A minibinder against a bacterial SRPBCC family protein

A tryptophan near the start of a helix in the target, a bacterial SRPBCC family protein, lay among hydrophobic side chains from distant parts of a 65-residue minibinder. All structures and binding effects described here were inferred by computation, and none was observed in an experiment.

Target sequence: MKVMNIHERNMKVEPVKAGGAIDGLSGREDFLWPRHRWPAMEFDGPLAVGASGGHGPVRYSVTEYVPGRRVEFRFSGTGLTAGLDGRHFFEVIPRNGHVVLRHVVDAECDFKSWMKWQLLVGPLHDALLEDALAGVDHKLADGEARLPSWSPWVRFLRWMLEKKRQKASGTPH

Starting binder: MKYFDFSKEELEELAKEIGYKGPAEYFDIRDPKIIEAIINYLLGPEFQDLSEEELEILYEKLKNF

That tryptophan, W153, shared its helix with target F156, W159, M160, K163 and K164. A second helical stretch of the target, from F111 to D126, supplied most of the remaining site. Each design was made from the best design so far and compared with it.

The first design combined L42->D and F47->Y. Binder L42, in helix 2, had rested against target K112, M115, K116 and L120, and loop residue F47 against M160 and K164. Computed binding went down, and the binder could not be placed reliably. A carboxylate among nonpolar groups was a plausible cause, though this design did not separate the edits.

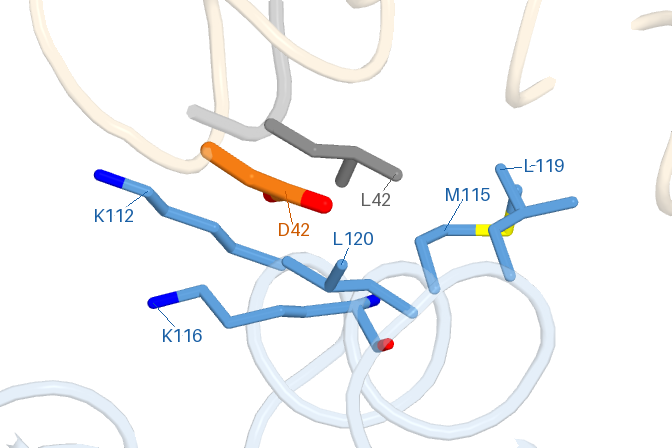
L42->D, with the old side chain gray, the new one orange, and target K112, M115, K116, L119 and L120 blue. Dashes in these pictures mark polar contacts in a single prediction; a bond that most other predictions lack is treated as absent in the text.

L14->Q changed a helix 1 leucine that touched target F111 and M115. The edit was predicted to weaken binding. No dependable pose emerged, but a polar amide probably made a poor partner for phenylalanine and methionine.

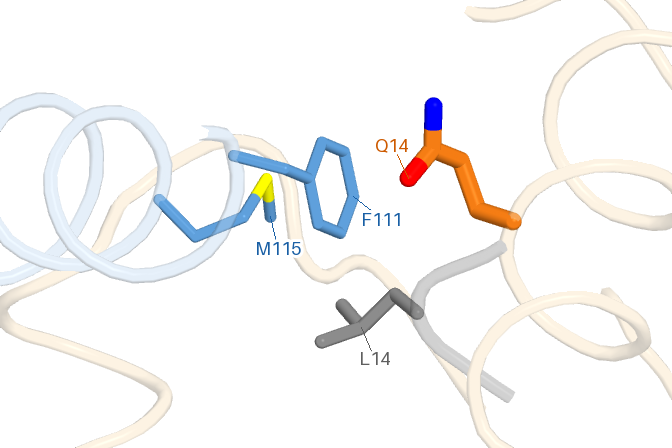
L14->Q laid onto the earlier pose, beside target F111 and M115.

Y3->F came with F47->M. Binder loop residue Y3 had lain along target Q118, G122, P123 and D126, hydrogen bonding to D126 and the G122 backbone, while F47 met M160 and K164. Computed binding fell, leaving the pose uncertain. Loss of either the hydroxyl at position 3 or the ring at 47 could have been responsible.

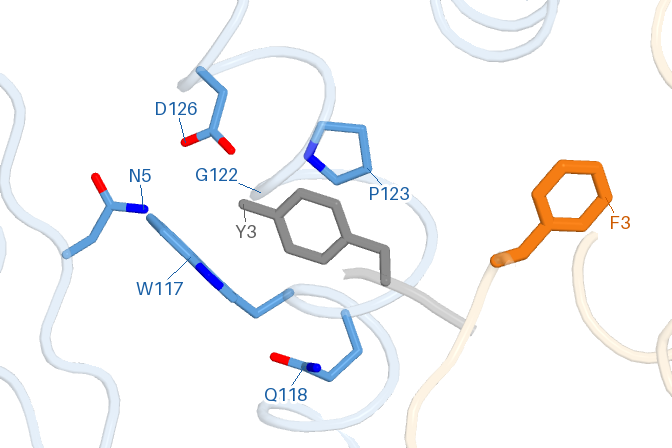
Y3->F laid onto the earlier pose, near target Q118, G122, P123 and D126.

F47->Y was then made alone, adding a hydroxyl to the ring beside target M160 and K164. Computed binding went up sharply, and this became the best design so far. Y47 lay against target L161 and K164, and binder D49 gained a backbone hydrogen bond to K163, although Y3 lost Q118 and G122. The benefit may have come from resettling of the loop, since the hydroxyl had no evident partner. The result also implicated L42->D in the first design's decline.

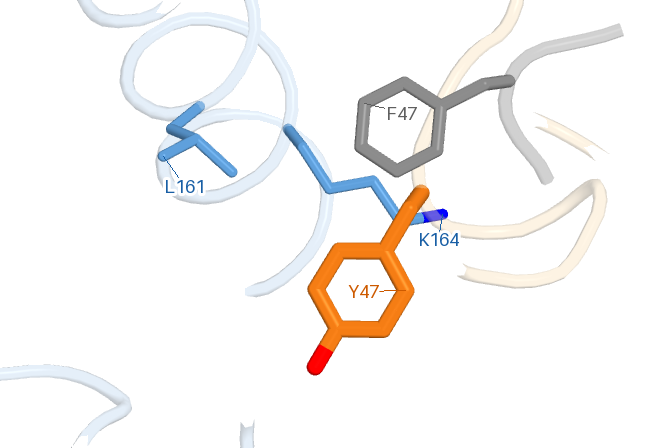
F47->Y beside target L161 and K164, with the old binder laid onto the new pose.

The next design paired L50->A with E54->K. Binder loop residue L50 had touched target F156 and W159, while E54, in helix 3, met W159 and formed a salt bridge with K163. Together the edits were predicted to weaken binding greatly, and the binder's position was unresolved. Alanine offered less nonpolar surface and lysine reversed a complementary charge, so either may have contributed.

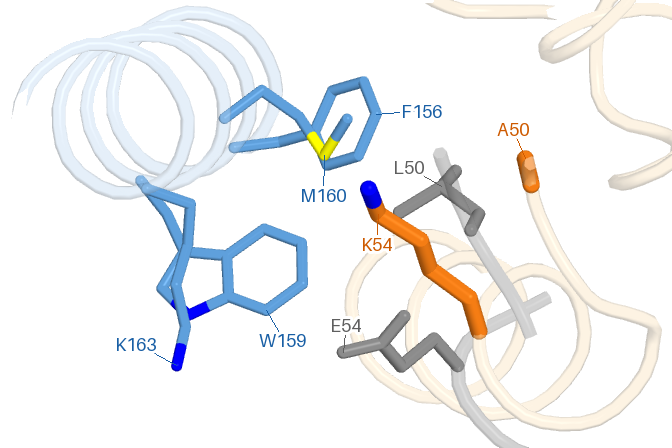
E54->K and L50->A with target F156, W159, M160 and K163.

Y3->R replaced a tyrosine that still touched target P123 and hydrogen bonded to D126. A large drop in computed binding followed, with no trustworthy pose. Arginine could in principle have paired with the aspartate, but apparently did not substitute for a ring against proline.

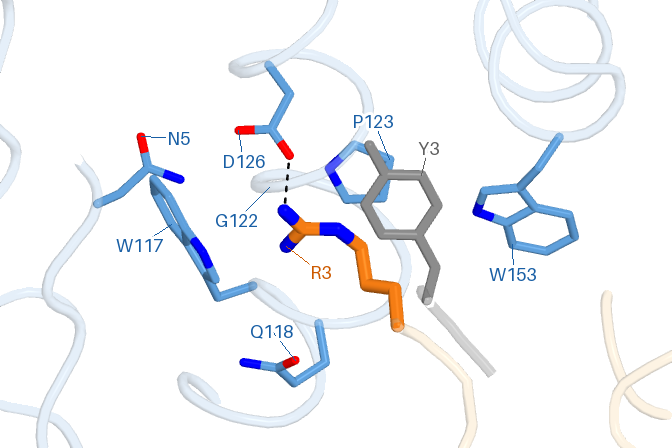
Y3->R near target P123, D126 and W153.

I57->A and K61->L altered two helix 3 residues that had no consistent contact with the target. The pair was predicted to strengthen binding greatly, and both edits were carried forward. A57 sat against target F156 and W159, and L61 against P152, W153 and F156. The smaller alanine may have let the helix approach while leucine covered the rings, though their shares were not separated. The gain came despite binder K2 and Y3 losing their polar links to target D126.

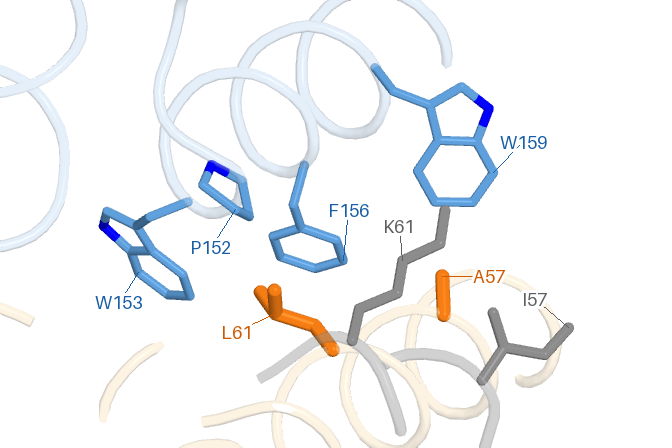
K61->L and I57->A with target P152, W153, F156 and W159.

L61->N put an amide in place of the new leucine against target P152, W153 and F156. Computed binding declined. N61 hydrogen bonded to the P152 backbone and still touched W153, but lost F156, suggesting that nonpolar coverage was worth more here than a hydrogen bond.

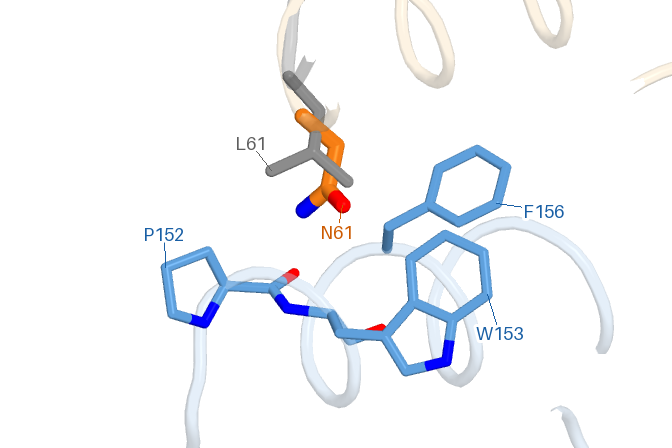
L61->N beside target P152, W153 and F156.

Another design joined I35->L in helix 2 with Q48->D in the following loop. Binder I35 had only grazed target L119 and W153, as Q48 had K164. Computed binding went up, making this the best design so far. L35 settled against W153, while D48 made a backbone hydrogen bond to K164 and a salt bridge with K167. Better fit at the tryptophan, charge pairing or both could explain the gain.

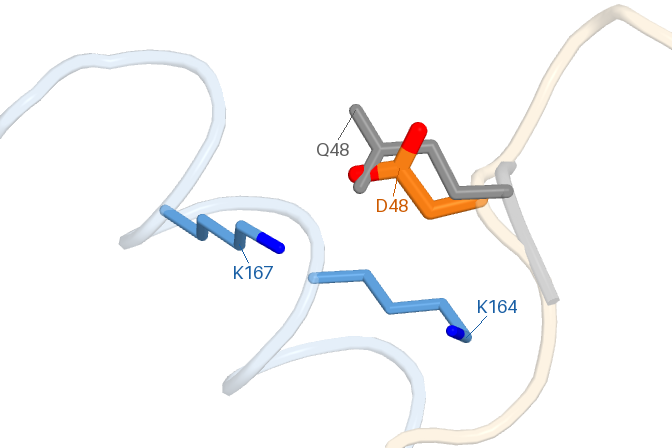
Q48->D with target K164 and K167.

Y47->F removed the hydroxyl from a ring that now touched target L80, L161 and K164. Computed binding was essentially unchanged, and Y47 was retained. Phenylalanine kept the same neighbors, although binder D48 lost its salt bridge. In this setting the ring seemed sufficient, and the contacts did not explain why tyrosine had mattered so much earlier.

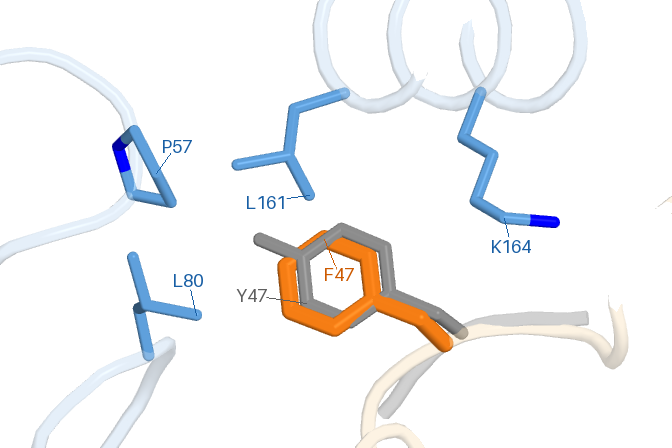
Y47->F among target P57, L80, L161 and K164.

E10->W and L42->Q were made together. Binder E10, in helix 1, had leaned on target W114, and L42 had nestled among K112, M115, K116, L119 and L120. Computed binding went down steeply. W10 reached target M1, F111 and W114, while Q42 hydrogen bonded to the K112 backbone but lost M115 and L119. Polarity at position 42 probably cost more than the larger ring could return.

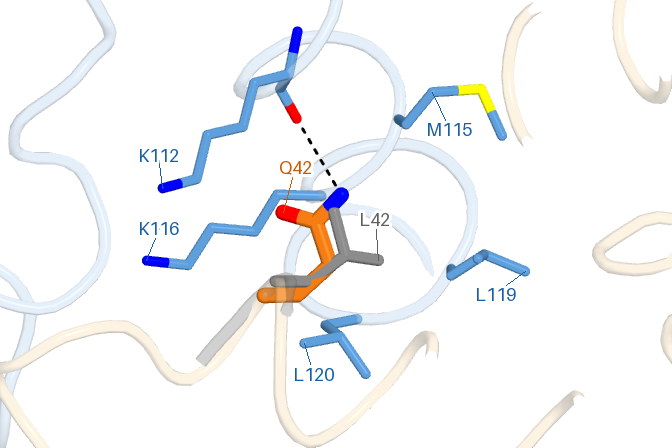
L42->Q among target K112, M115, K116, L119 and L120.

L50->Q and L58->Y replaced two binder leucines, the first against target M160 and the second, in helix 3, against W153 and F156. The prediction was much weaker binding. Q50 only brushed M160 and K164, whereas Y58 kept both aromatic neighbors. Reduced cover of the methionine or crowding by tyrosine may have disturbed the binder loop, where Y47 and D48 also lost contacts.

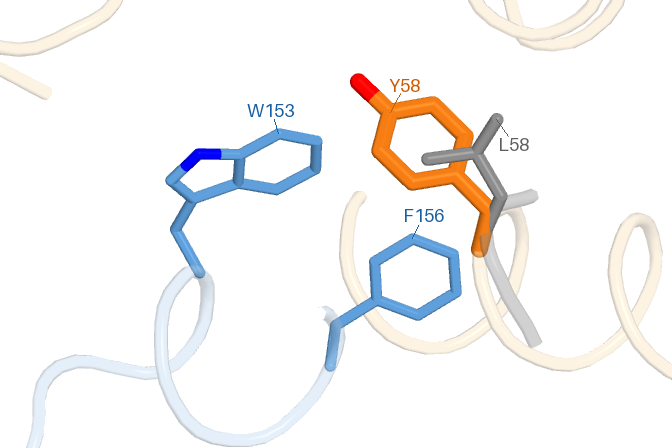
L58->Y beside target W153 and F156.

L42->Y was combined with D48->Y. The leucine had occupied the target patch around M115, L119 and L120, and the aspartate had bonded to K164 and K167. These edits were predicted to weaken binding. Y42 kept most of the patch but not L119, and Y48 found no lasting partner. The missing salt bridge and the bulkier side chain at 42 were both plausible causes.

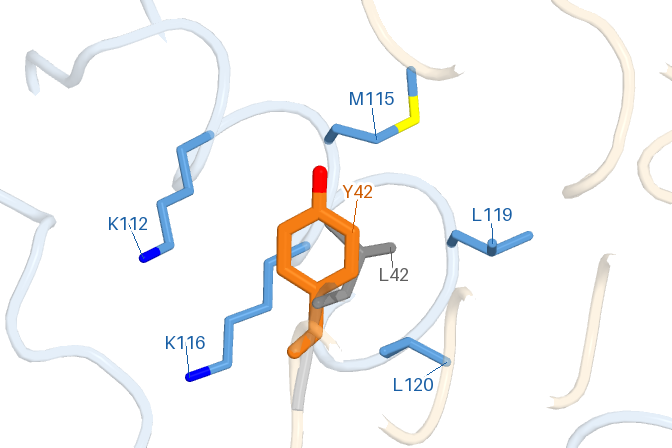
L42->Y with target K112, M115, K116, L119 and L120.

E54->Y and L61->F introduced two rings into helix 3. Binder E54 had touched target W159 and M160 and paired with K164, while L61 covered P152, W153 and F156. Computed binding dropped heavily. Y54 met F156, W159 and M160 but could form no salt bridge, and F61 lost F156. Added aromatic surface apparently did not make up for lost charge pairing or altered fit.

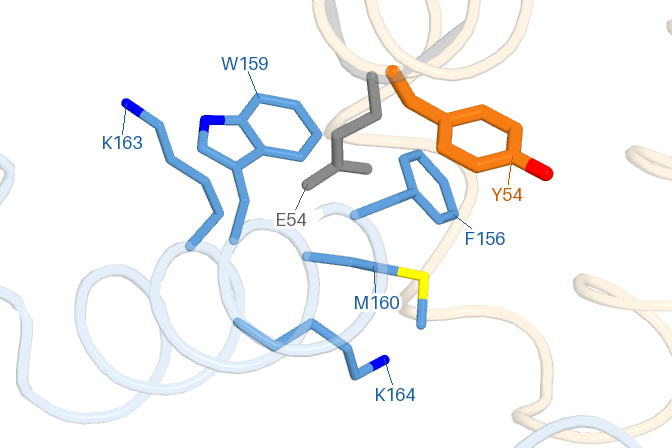
E54->Y near target F156, W159, M160, K163 and K164.

I38->R changed a helix 2 residue with only a glancing contact to target L119. It was predicted to weaken binding severely, and no reliable placement was found. So slight a contact did not explain the result; the isoleucine may have supported the binder's own core, where a charge would be costly.

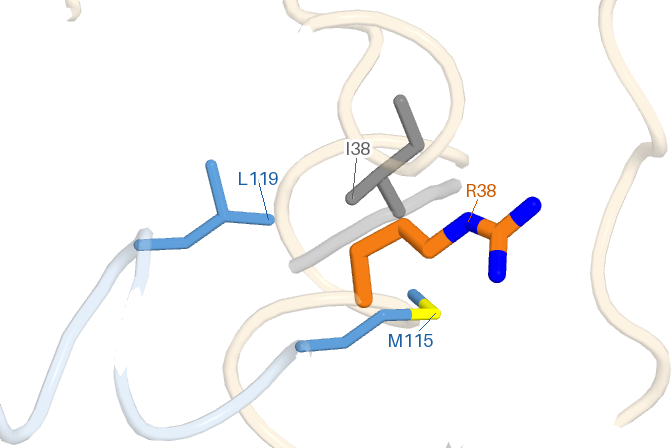
I38->R near target M115 and L119.

A57->L and L58->I changed neighbors in helix 3. Binder A57 had faced target F156 and W159, and L58 had faced W153 and F156. Computed binding went far down. L57 held no consistent target contact, and I58 kept only F156. Extra bulk at 57, or branching close to the backbone at 58, probably spoiled a close fit.

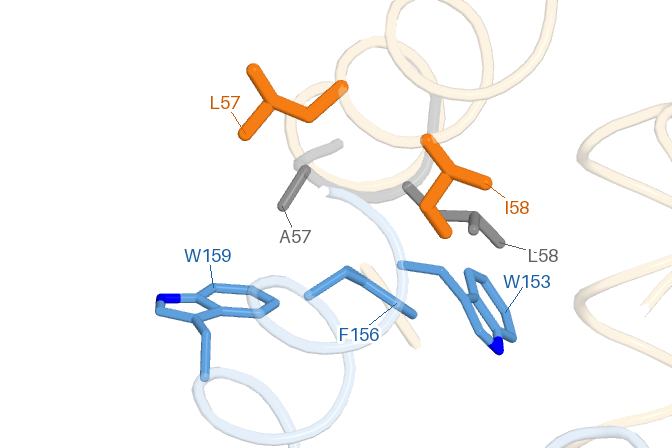
A57->L and L58->I with target W153, F156 and W159.

E10->F accompanied L58->Y, replacing the glutamate beside target W114 and the leucine against W153 and F156. The combination was predicted to weaken binding greatly. The binder shifted, with F10 touching W114, M115, Q118 and L119 and Y58 losing W153. F10 may have displaced binder F6, which lost W114 and M115, although tyrosine at 58 had also accompanied an earlier large decline.

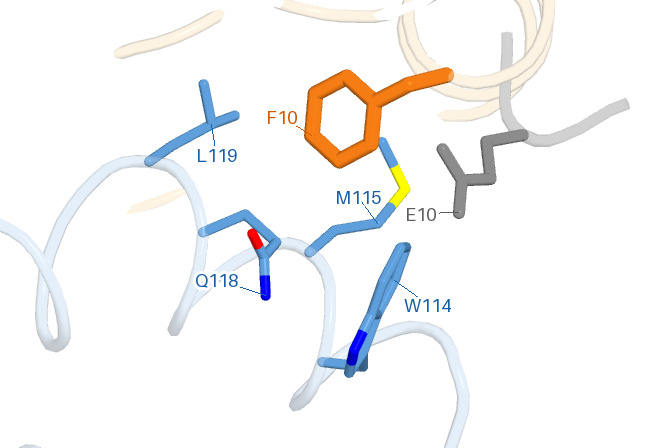
E10->F beside target W114, M115, Q118 and L119.

The best design overall carried I35->L, F47->Y, Q48->D, I57->A and K61->L. Its computed binding was far above that of the start, and its interface was predicted with confidence.

Final binder: MKYFDFSKEELEELAKEIGYKGPAEYFDIRDPKILEAIINYLLGPEYDDLSEEELEALYELLKNF

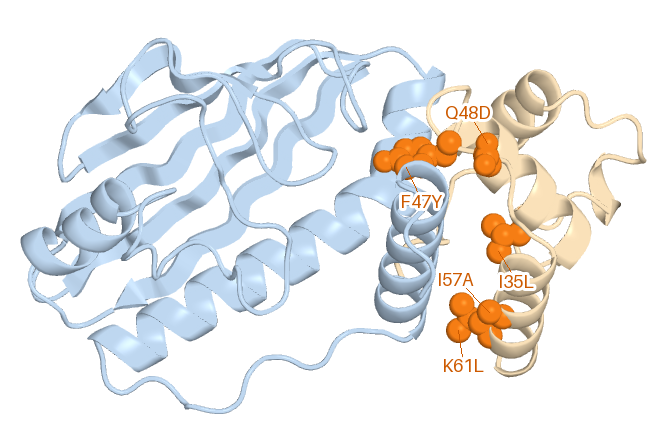
The final complex, with the target pale blue, the binder pale orange and side chains that differ from the start as orange spheres.

The predictions favored closely fitted aliphatic side chains against target W153, F156 and W159: leucine at binder positions 35, 58 and 61, with alanine at 57. On the target stretch from F111 to D126, they favored leucine at binder positions 14 and 42 and tyrosine at 3, with isoleucine retained at 38. Around target M160 and the nearby lysines, they favored an aromatic ring at binder position 47, leucine at 50 and acidic residues at 48 and 54. Several of these preferences rested on paired edits. The predictions argued against polar replacements for the interface leucines, removal of the acids facing the target's lysines, and added bulk where a smaller side chain already fitted.